Biochemist: Which surface of the target, a ComF family protein, does this minibinder cover?

Target: MREWLAAYKYRGQETLAPMLARMMGQAYKLLASELAATSSSSRPWRIDAVTCVPLSSQRLAERGFNQAELLASGAAAAAKAPLIAMLERTRNTEKMSLKGRGQRLHSMQGVFRTLPQTEEVLLSVLHKRSNRDSSRKGARLRLLLVDDIYTTGSTVGYCSEAILDTCREAGIPAEIYCLTWARS

Starting binder: SLTFELGPRGAGPDDDGRRVRWDVDPESPNDIRIRLRAAGIEELVEARSPEEAERAFERAVERIERALARRR

Predicted complex (target, then binder):
């Protein structure tokens, strides 16, 4: 499972990361075009903003960069949409407490939370979209969440729920699309 | 191999119509295989370097885009 990732980091594959981001952008465009073609809506289909799964402070210190953020920049460029930090991980002690208590496992929203500015930034995105394209006024805000190489689908779910909770509380109609990595 | 998918949250990972798969052997990094599946069309890209792979992948994407345009 980790052999490609080990070779990636071990052989200086950091020089490959920009290339992978460009290829991800090309793949995003093609796959998004297929989604748009199957839509029955008369409104243009597009992503309004891109975000990524946050890297822990420990992993960021170890790597010096967030791999999911680099890959998300490729998707954001292809989508012509802003890349916005929306999430943070809770502290490790809070995460361990949540997992160590059965009842708290159902409240996995405490593992990830939106940043203090997330609501204001998303409102700004919504207002700018409405000013540029009145045909999209009232349409759900479409958010793209990019996951890093080794994450499972449950991480995407928890991140999505945190963002959607903030949107609901702010009265922002939103939906999330995911660009996920899977391993065979 | 390393696969990524694009879809709405909750879309199953088994939707074969929207996948890009990279197969890179860490013991043979110059044997790169990329399987692109979109719109019911499959392209296999083989390359001996990451730069060659990027160019070949771009051409494969263009081929699929042209095929999609013909259906319309």
């Amino acid at each position: 499972m980790r052999e490609w990732l080990a070779a990636y980091k071990y052989r200086g594959q950091e020089t490959l990361a920009p290339m992978l981001a460009r290829m991800m952008g090309q793949a995003y465009k093609l796959l998004a075009s297929e989604l748009a073609a199957t839509s029955s809506s008369s409104r243009p289909w597009r992503i309004d903003a891109v975000t990524c799964v946050p890297l822990s402070s420990q992993r960021l210190a170890e790597r010096g960069f967030n791999q999911a953020e680099l890959l998300a920049s490729g998707a954001a460029a292809a989508a012509k949409a802003p890349l916005i930090a929306m999430l943070e991980r809770t502290r490790n002690t809070e995460k361990m407490s949540l997992k160590g208590r059965g009842q708290r496992l159902h409240s996995m929203q405490g593992v990830f939370r939106t940043l203090p500015q997330t609501e204001e930034v998303l409102l700004s995105v919504l207002h700018k979209r409405s000013n540029r394209d009145s045909s999209r006024k009232g349409a759900r805000l479409r958010l793209l969440l990019v996951d890093d190489i080794y994450t499972t689908g449950s991480t995407v779910g928890y991140c999505s729920e945190a963002i959607l909770d903030t949107c609901r509380e702010a009265g922002i109609p939103a939906e999330i699309y995911c660009l996920t990595w899977a391993r065979s | 191999s390393l696969t990524f998918e694009l879809g709405p949250r909750g879309a199953g990972p088994d939707d074969d119509g929207r996948r890009v798969r990279w197969d890179v052997d860490p013991e043979s990094p110059n044997d790169i295989r990329i399987r692109l599946r979109a719109a019911g069309i499959e392209e296999l890209v083989e390359a001996r370097s990451p730069e060659e792979a990027e160019r070949a992948f771009e051409r494969a994407v263009e081929r699929i885009e042209r095929a999609l345009a013909r259906r319309r």

Structural biologist: An exposed strand edge and the neighbouring helix. The binder's first strand pairs with target Cys178 through Ala182, while its sheet and helix cover target Met19 through Leu35. All structures and binding outcomes here are computed, not measured. Each trial modifies the parent, the best design so far.

Biochemist: Should p.Glu5Tyr with p.Glu65Arg be considered a gain-of-binding variant? Glu5 pairs with target Thr180, and Glu65 grazes target Leu30.

Structural biologist: Yes, it gains predicted binding and becomes the parent. Tyr5 keeps the backbone pairing, while Arg65 lies against target Lys29 and hydrogen-bonds to target Ser33. Arginine's reach may help, though neither substitution is isolated.

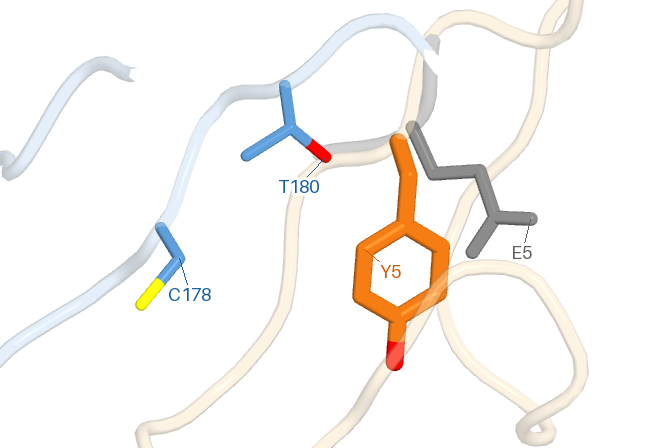
p.Glu5Tyr near target Cys178 and Thr180, with the old side chain gray, the new orange and target residues blue. These views use one predicted model apiece and draw its polar contacts as dashes; only those that persist from model to model count as bonds in the text.

Biochemist: What are p.Leu2Tyr, p.Phe4Tyr and p.Leu6Pro likely to do to binding? The original residues cover a hydrophobic patch including target Met24, Leu31 and Trp181.

Structural biologist: Likely nothing, so the parent stays. Yet the pose shifts and backbone bonds to target Cys178, Thr180 and Ala182 disappear. Proline suits strands poorly, and the contacts don't explain the unchanged outcome.

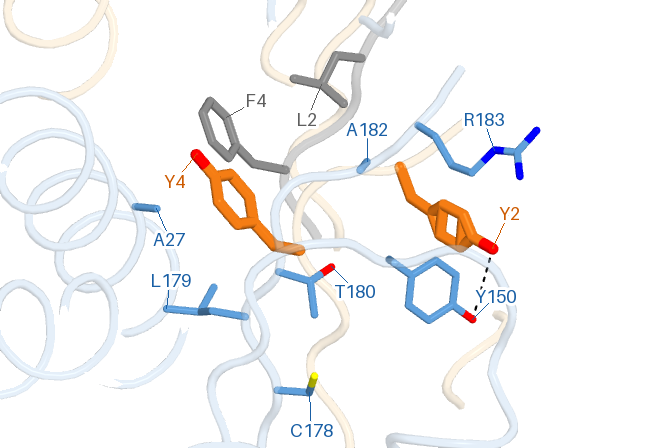
p.Phe4Tyr and p.Leu2Tyr near target Ala27, Cys178 and Ala182.

Biochemist: Give me a call on p.Tyr5Trp, p.Glu54Asp and p.Arg72Ile: keep, cut, or indifferent? On the target, Tyr5 pairs with Thr180, Glu54 contacts Met19, Arg22 and Met23, and Arg72 skims Ala37.

Structural biologist: Cut; predicted binding worsens. Trp5 still pairs and Ile72 meets target Ala37. Asp54 retains the salt bridge to target Arg22 but loses both methionines, so its shorter reach may contribute.

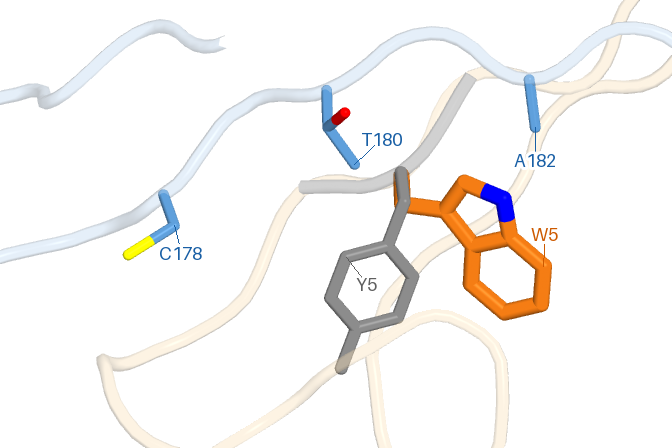
p.Tyr5Trp near target Cys178, Thr180 and Ala182.

Biochemist: Do p.Gly7Phe, p.Arg9Phe and p.Glu54Lys gain binding? Gly7 and Arg9 pair with target Cys178 and Ile176, and Glu54 bridges to target Arg22.

Structural biologist: No, predicted binding falls sharply, and no reliable complex emerges. Lysine might repel that arginine, or the new rings might crowd the interface.

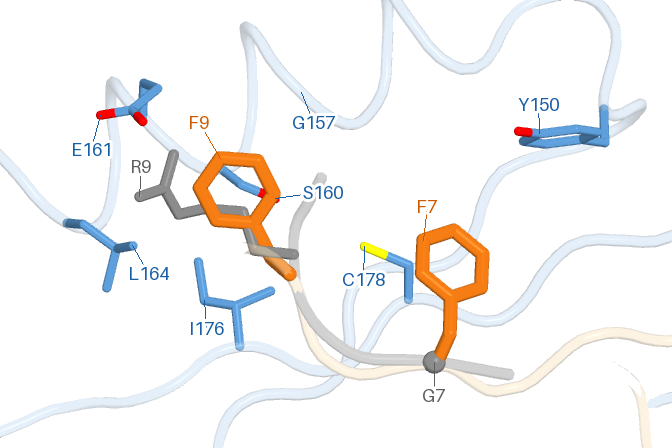
p.Arg9Phe and p.Gly7Phe with target Ser160, Glu161, Ile176 and Cys178.

Biochemist: What's p.Gly7Phe likely to do alongside p.Pro50Met and p.Val61His? On the target, Gly7 pairs with Cys178, Pro50 touches Trp4 and Met19, and Val61 meets Gln26 and Leu30.

Structural biologist: Likely diminish binding. Phe7 keeps its pairing, so the ring can fit. Met50 meets target Met19 and Arg22, and His61 meets target Lys29, Leu30 and Ser33. Polar histidine may suit that leucine poorly.

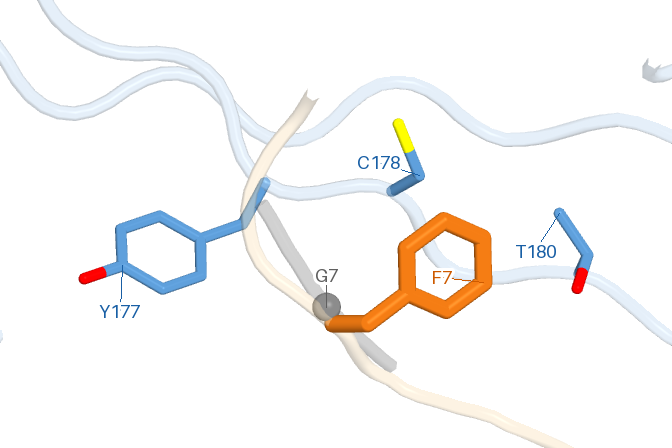
p.Gly7Phe near target Tyr177, Cys178 and Thr180.

Biochemist: Keep or cut p.Arg19Glu with p.Glu58Asp? Arg19 brushes target Leu31, and Glu58 rests on target Gln26.

Structural biologist: Cut; modelled binding worsens greatly, leaving no dependable placement. An acid at binder position 19 might repel target Glu34, and Asp58 might fall short of the glutamine.

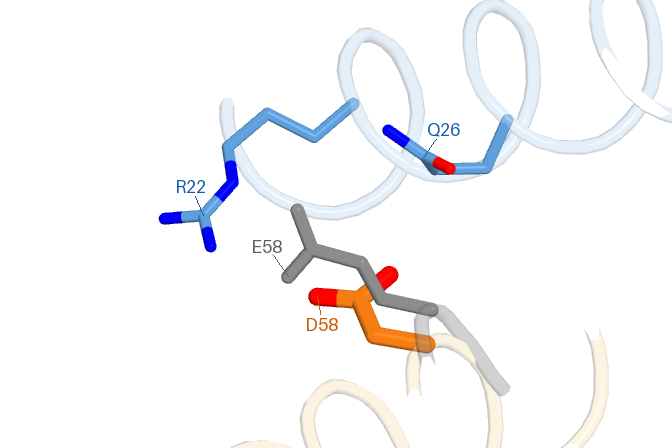
p.Glu58Asp with target Arg22 and Gln26.

Biochemist: Is p.Ser1Leu with p.Thr3Trp a gain-of-binding variant? Ser1 and Thr3 form backbone bonds with target Ser184 and Ala182.

Structural biologist: No, predicted binding is neutral. Leu1 meets target Trp181, and Trp3 reaches target Met24, Ala27, Leu179 and Trp181. Binder Leu2 now pairs with target Ala182, suggesting a slipped strand. The new burial may offset lost backbone bonds to target Cys178 and Thr180.

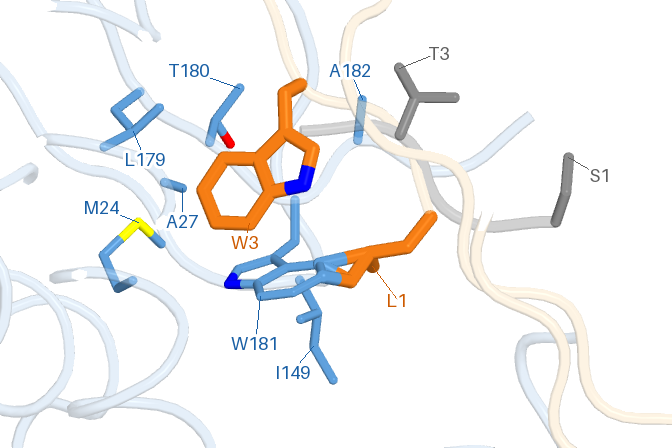
p.Ser1Leu and p.Thr3Trp near target Met24 and Trp181, with the old binder overlaid on the new pose.

Biochemist: What are p.Pro50Ile and p.Phe57Leu likely to do? Pro50 touches target Trp4 and Met19; Phe57 covers target Met23, Gln26 and Ala27.

Structural biologist: Likely nothing. Ile50 retains only target Met19, and Leu57 only target Gln26, suggesting some tolerance in how the binder's helix packs.

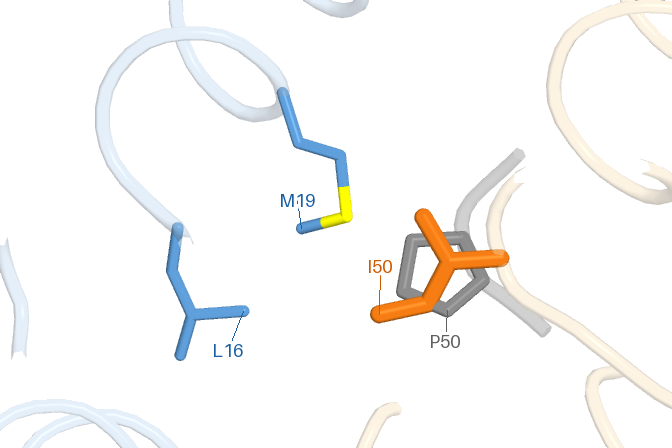
p.Pro50Ile near target Leu16 and Met19, with the old binder overlaid on the new pose.

Biochemist: Your call on p.Arg19Lys, p.Glu58Tyr and p.Arg65Asp? On the target, Arg19 grazes Leu31, Glu58 meets Gln26, and Arg65 engages Lys29 and Ser33.

Structural biologist: Cut; predicted binding is much worse, with no trustworthy pose. Aspartate probably cannot reproduce arginine's long reach, though the other substitutions may share responsibility.

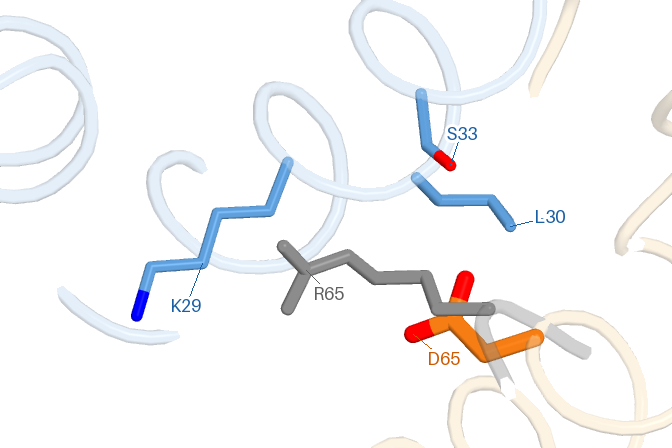
p.Arg65Asp with target Lys29, Leu30 and Ser33.

Biochemist: Does p.Trp22Gly with p.Ala39Asn count as a gain? Trp22 contacts target Trp4 and Met23, and Ala39's backbone hydrogen-bonds to target Glu34.

Structural biologist: No, the predicted loss is large, and the binder's position becomes uncertain. Glycine removes a broad hydrophobic surface and may destabilize the binder's second strand.

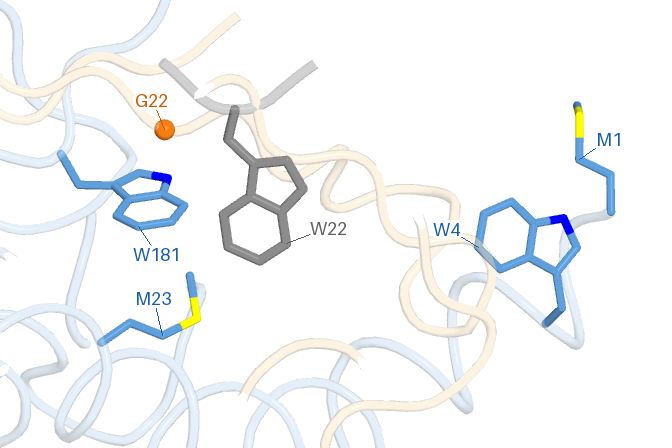
p.Trp22Gly with target Trp4, Met23 and Trp181.

Biochemist: What's the likely effect of p.Arg18Lys, p.Glu62Asp and p.Arg72Phe? Arg18 touches target Leu31 and salt-bridges to target Glu34; the others skim target Gln26 and Ala37.

Structural biologist: Likely none. No replacement holds a steady target contact, so these interactions, salt bridge included, appear dispensable.

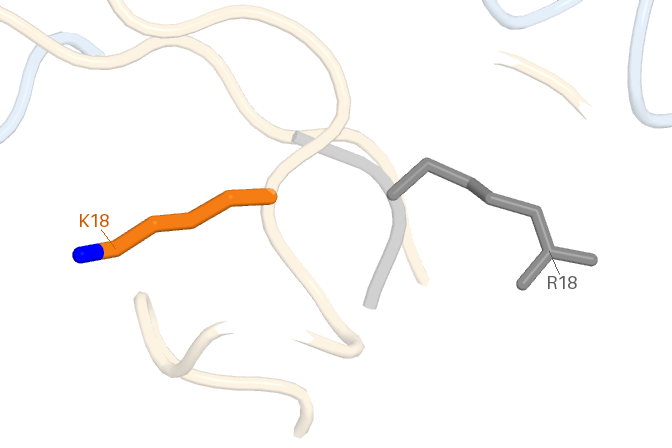
p.Arg18Lys, with the old binder overlaid on the new pose and no target residue close enough to draw.

Biochemist: Keep, cut, or indifferent for p.Leu6Met with p.Glu54Gln? Leu6 sits against target Leu31, Leu35 and Leu179, and Glu54 bridges to target Arg22.

Structural biologist: Indifferent; predicted binding is flat. Met6 extends to target Tyr28 and Leu144. Gln54 loses the salt bridge but still touches target Arg22 and Met23. Either the charge is unnecessary or the substitutions offset each other.

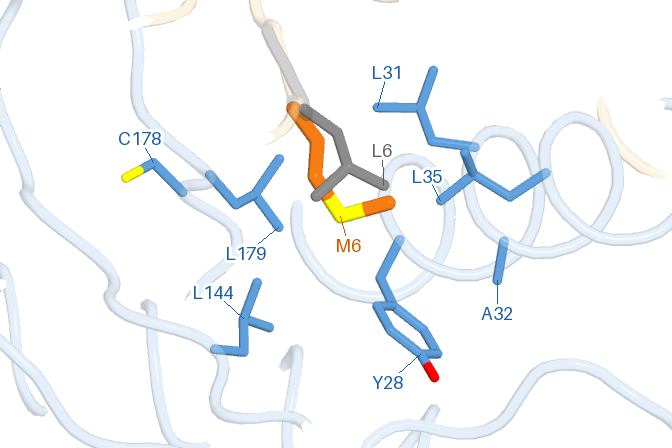
p.Leu6Met near target Tyr28, Leu31, Leu144 and Leu179.

Biochemist: Do p.Arg9Ala, p.Trp22Ile and p.Arg65Glu bring a gain? On the target, Arg9 contacts Ser160 and Leu164, Trp22 meets Trp4 and Met23, and Arg65 bonds to Ser33.

Structural biologist: No, they lose predicted binding. Ala9 keeps the backbone bond to target Ile176, but Ile22 and Glu65 make only glancing contacts. Thinner packing at any of these sites could be responsible.

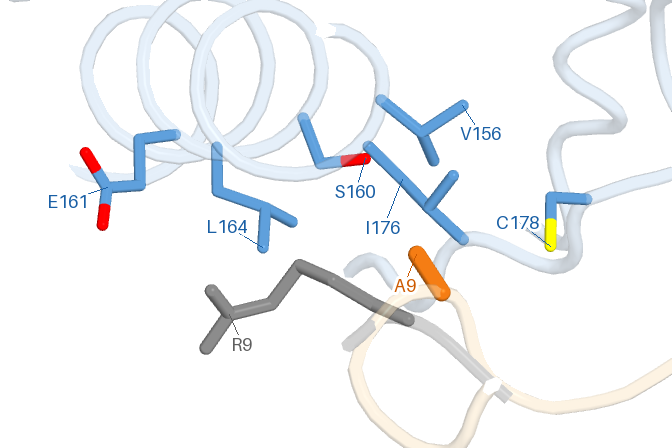
p.Arg9Ala near target Ser160, Leu164 and Ile176.

Biochemist: What should I expect from p.Leu2Tyr with p.Ala38Ile? Leu2 touches target Met1 and Trp181; Ala38 touches target Leu30 and Glu34.

Structural biologist: Likely no change. Tyr2 hydrogen-bonds to target Met1's backbone and Ile38 adds target Leu31, but binder Ala39 loses its bond to target Glu34. Gains and losses may cancel.

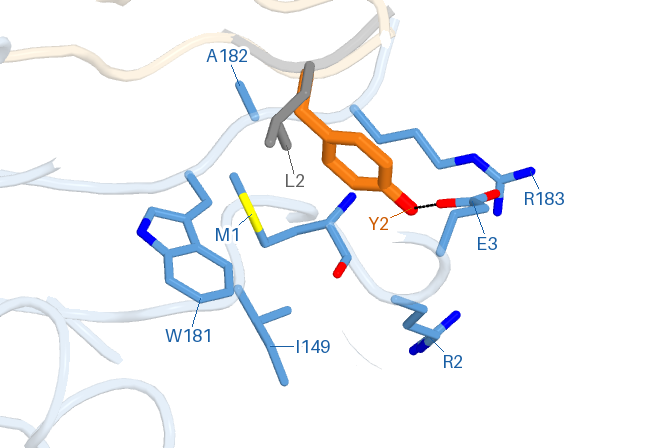
p.Leu2Tyr near target Met1, Trp181 and Arg183.

Biochemist: And your call on p.Arg21Phe with p.Ala39His? Arg21 brushes target Ser184, and Ala39 has that backbone bond to target Glu34.

Structural biologist: Cut; computed binding worsens. Phe21 finds no lasting partner. His39 hydrogen-bonds to target Ser33 and Glu34, while binder Arg65 loses its bond to that serine, possibly through competition.

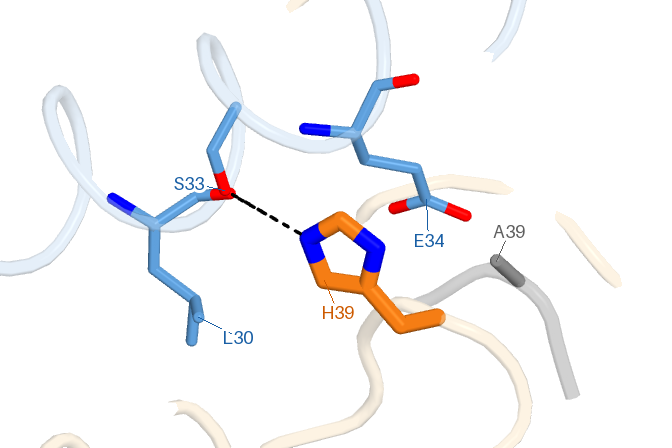
p.Ala39His near target Leu30, Ser33 and Glu34.

Biochemist: Should p.Phe4Leu with p.Val61Ile be considered a gain? Phe4 covers target Met24, Ala27 and Trp181; Val61 meets target Gln26 and Leu30.

Structural biologist: No, modelled binding drops. Leu4 trades target Ala27 for Leu179. Ile61 keeps valine's partners, but binder Leu36 loses target Leu30. The missing ring or the bulkier isoleucine may disturb the fit.

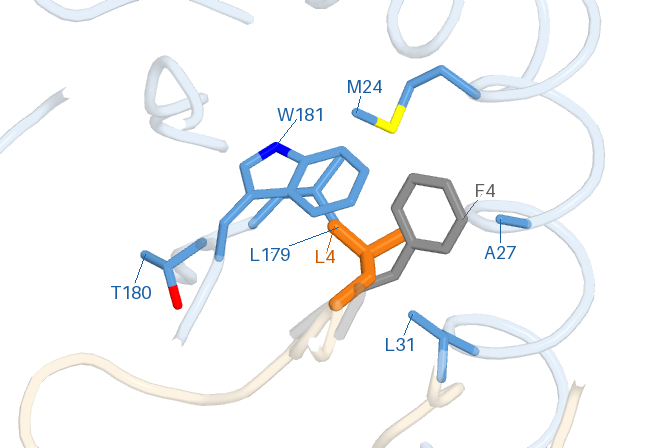
p.Phe4Leu near target Met24, Ala27, Leu179 and Trp181.

Biochemist: What are p.Ala38Leu, p.Glu54Tyr and p.Arg72Met likely to do? On the target, Ala38 meets Leu30 and Glu34, Glu54 contacts Met19, Arg22 and Met23, and Arg72 skims Ala37.

Structural biologist: Likely diminish binding severely. No convincing complex is predicted, so crowding of the target helix by Leu38 or Tyr54 is only a guess.

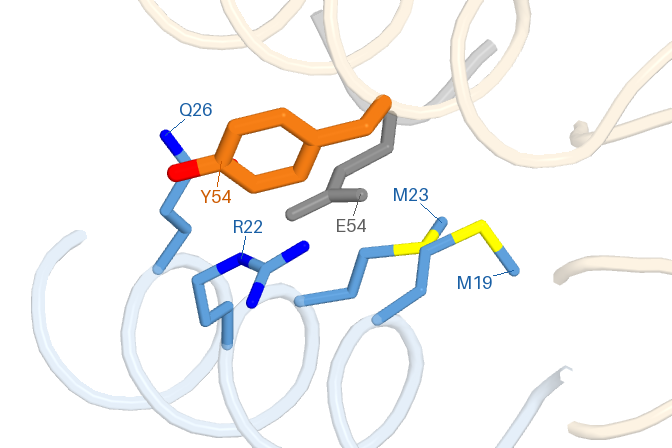
p.Glu54Tyr with target Met19, Arg22, Met23 and Gln26.

Biochemist: Keep, cut, or indifferent for p.Leu2Met, p.Arg19Tyr and p.Pro26Ala? Leu2 touches target Met1 and Trp181, Arg19 grazes target Leu31, and Pro26 has no stable target partner.

Structural biologist: Keep; predicted binding improves greatly, making this the parent. Tyr19 lies across target Leu31, Glu34 and Leu35, Met2 retains target Trp181, and Ala26 brushes target Leu16. Binder Leu6 also picks up target Met24 and Ala27. Tyrosine covering the leucines is a plausible cause, but no variant isolates it.

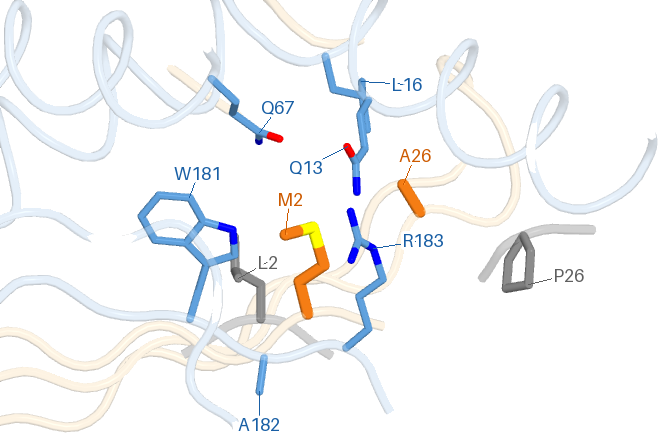
p.Leu2Met and p.Pro26Ala near target Leu16 and Trp181, with the old binder overlaid on the new pose.

Biochemist: Which design is best overall?

Structural biologist: That one, carrying p.Leu2Met, p.Glu5Tyr, p.Arg19Tyr, p.Pro26Ala and p.Glu65Arg. It is predicted to bind far better than the start, with a confidently modelled interface.

Final binder: SMTFYLGPRGAGPDDDGRYVRWDVDAESPNDIRIRLRAAGIEELVEARSPEEAERAFERAVERIRRALARRR

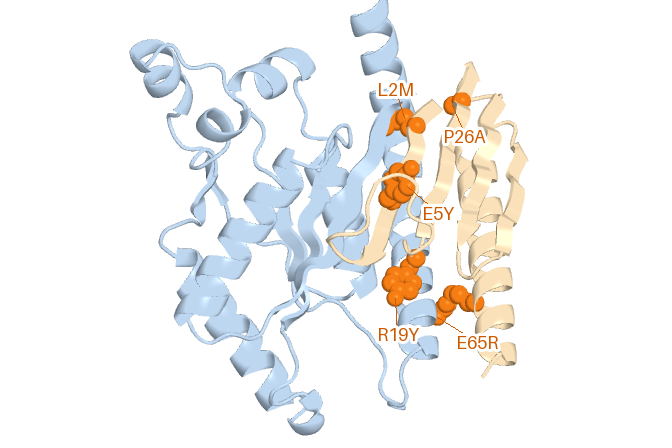
The whole final complex, with the target pale blue, the binder pale orange and side chains differing from the start as orange spheres.

Biochemist: So what does this target want from a binder?

Structural biologist: The predictions favor a strand whose backbone, at binder positions 1, 3, 5, 7 and 9, pairs with the target from Ser184 back to Ile176. Between those, hydrophobic Met2, Phe4 and Leu6 cover target Trp181, Leu179 and the adjacent helix. Against that helix they favor aromatic Tyr19 and Trp22, aliphatic Leu36, Val61 and Ile64 around target Leu30, a long hydrogen-bond donor like Arg65 for target Ser33, and glutamate, or perhaps glutamine, at binder position 54 beside target Arg22.

Because substitutions come in groups, the warnings are tentative. In the binder, the predictions argue against shrinking Phe4 or Trp22, enlarging Ala39 or Val61, replacing Glu58, placing acids at 19 or 65, and using short, positive or aromatic side chains at 54.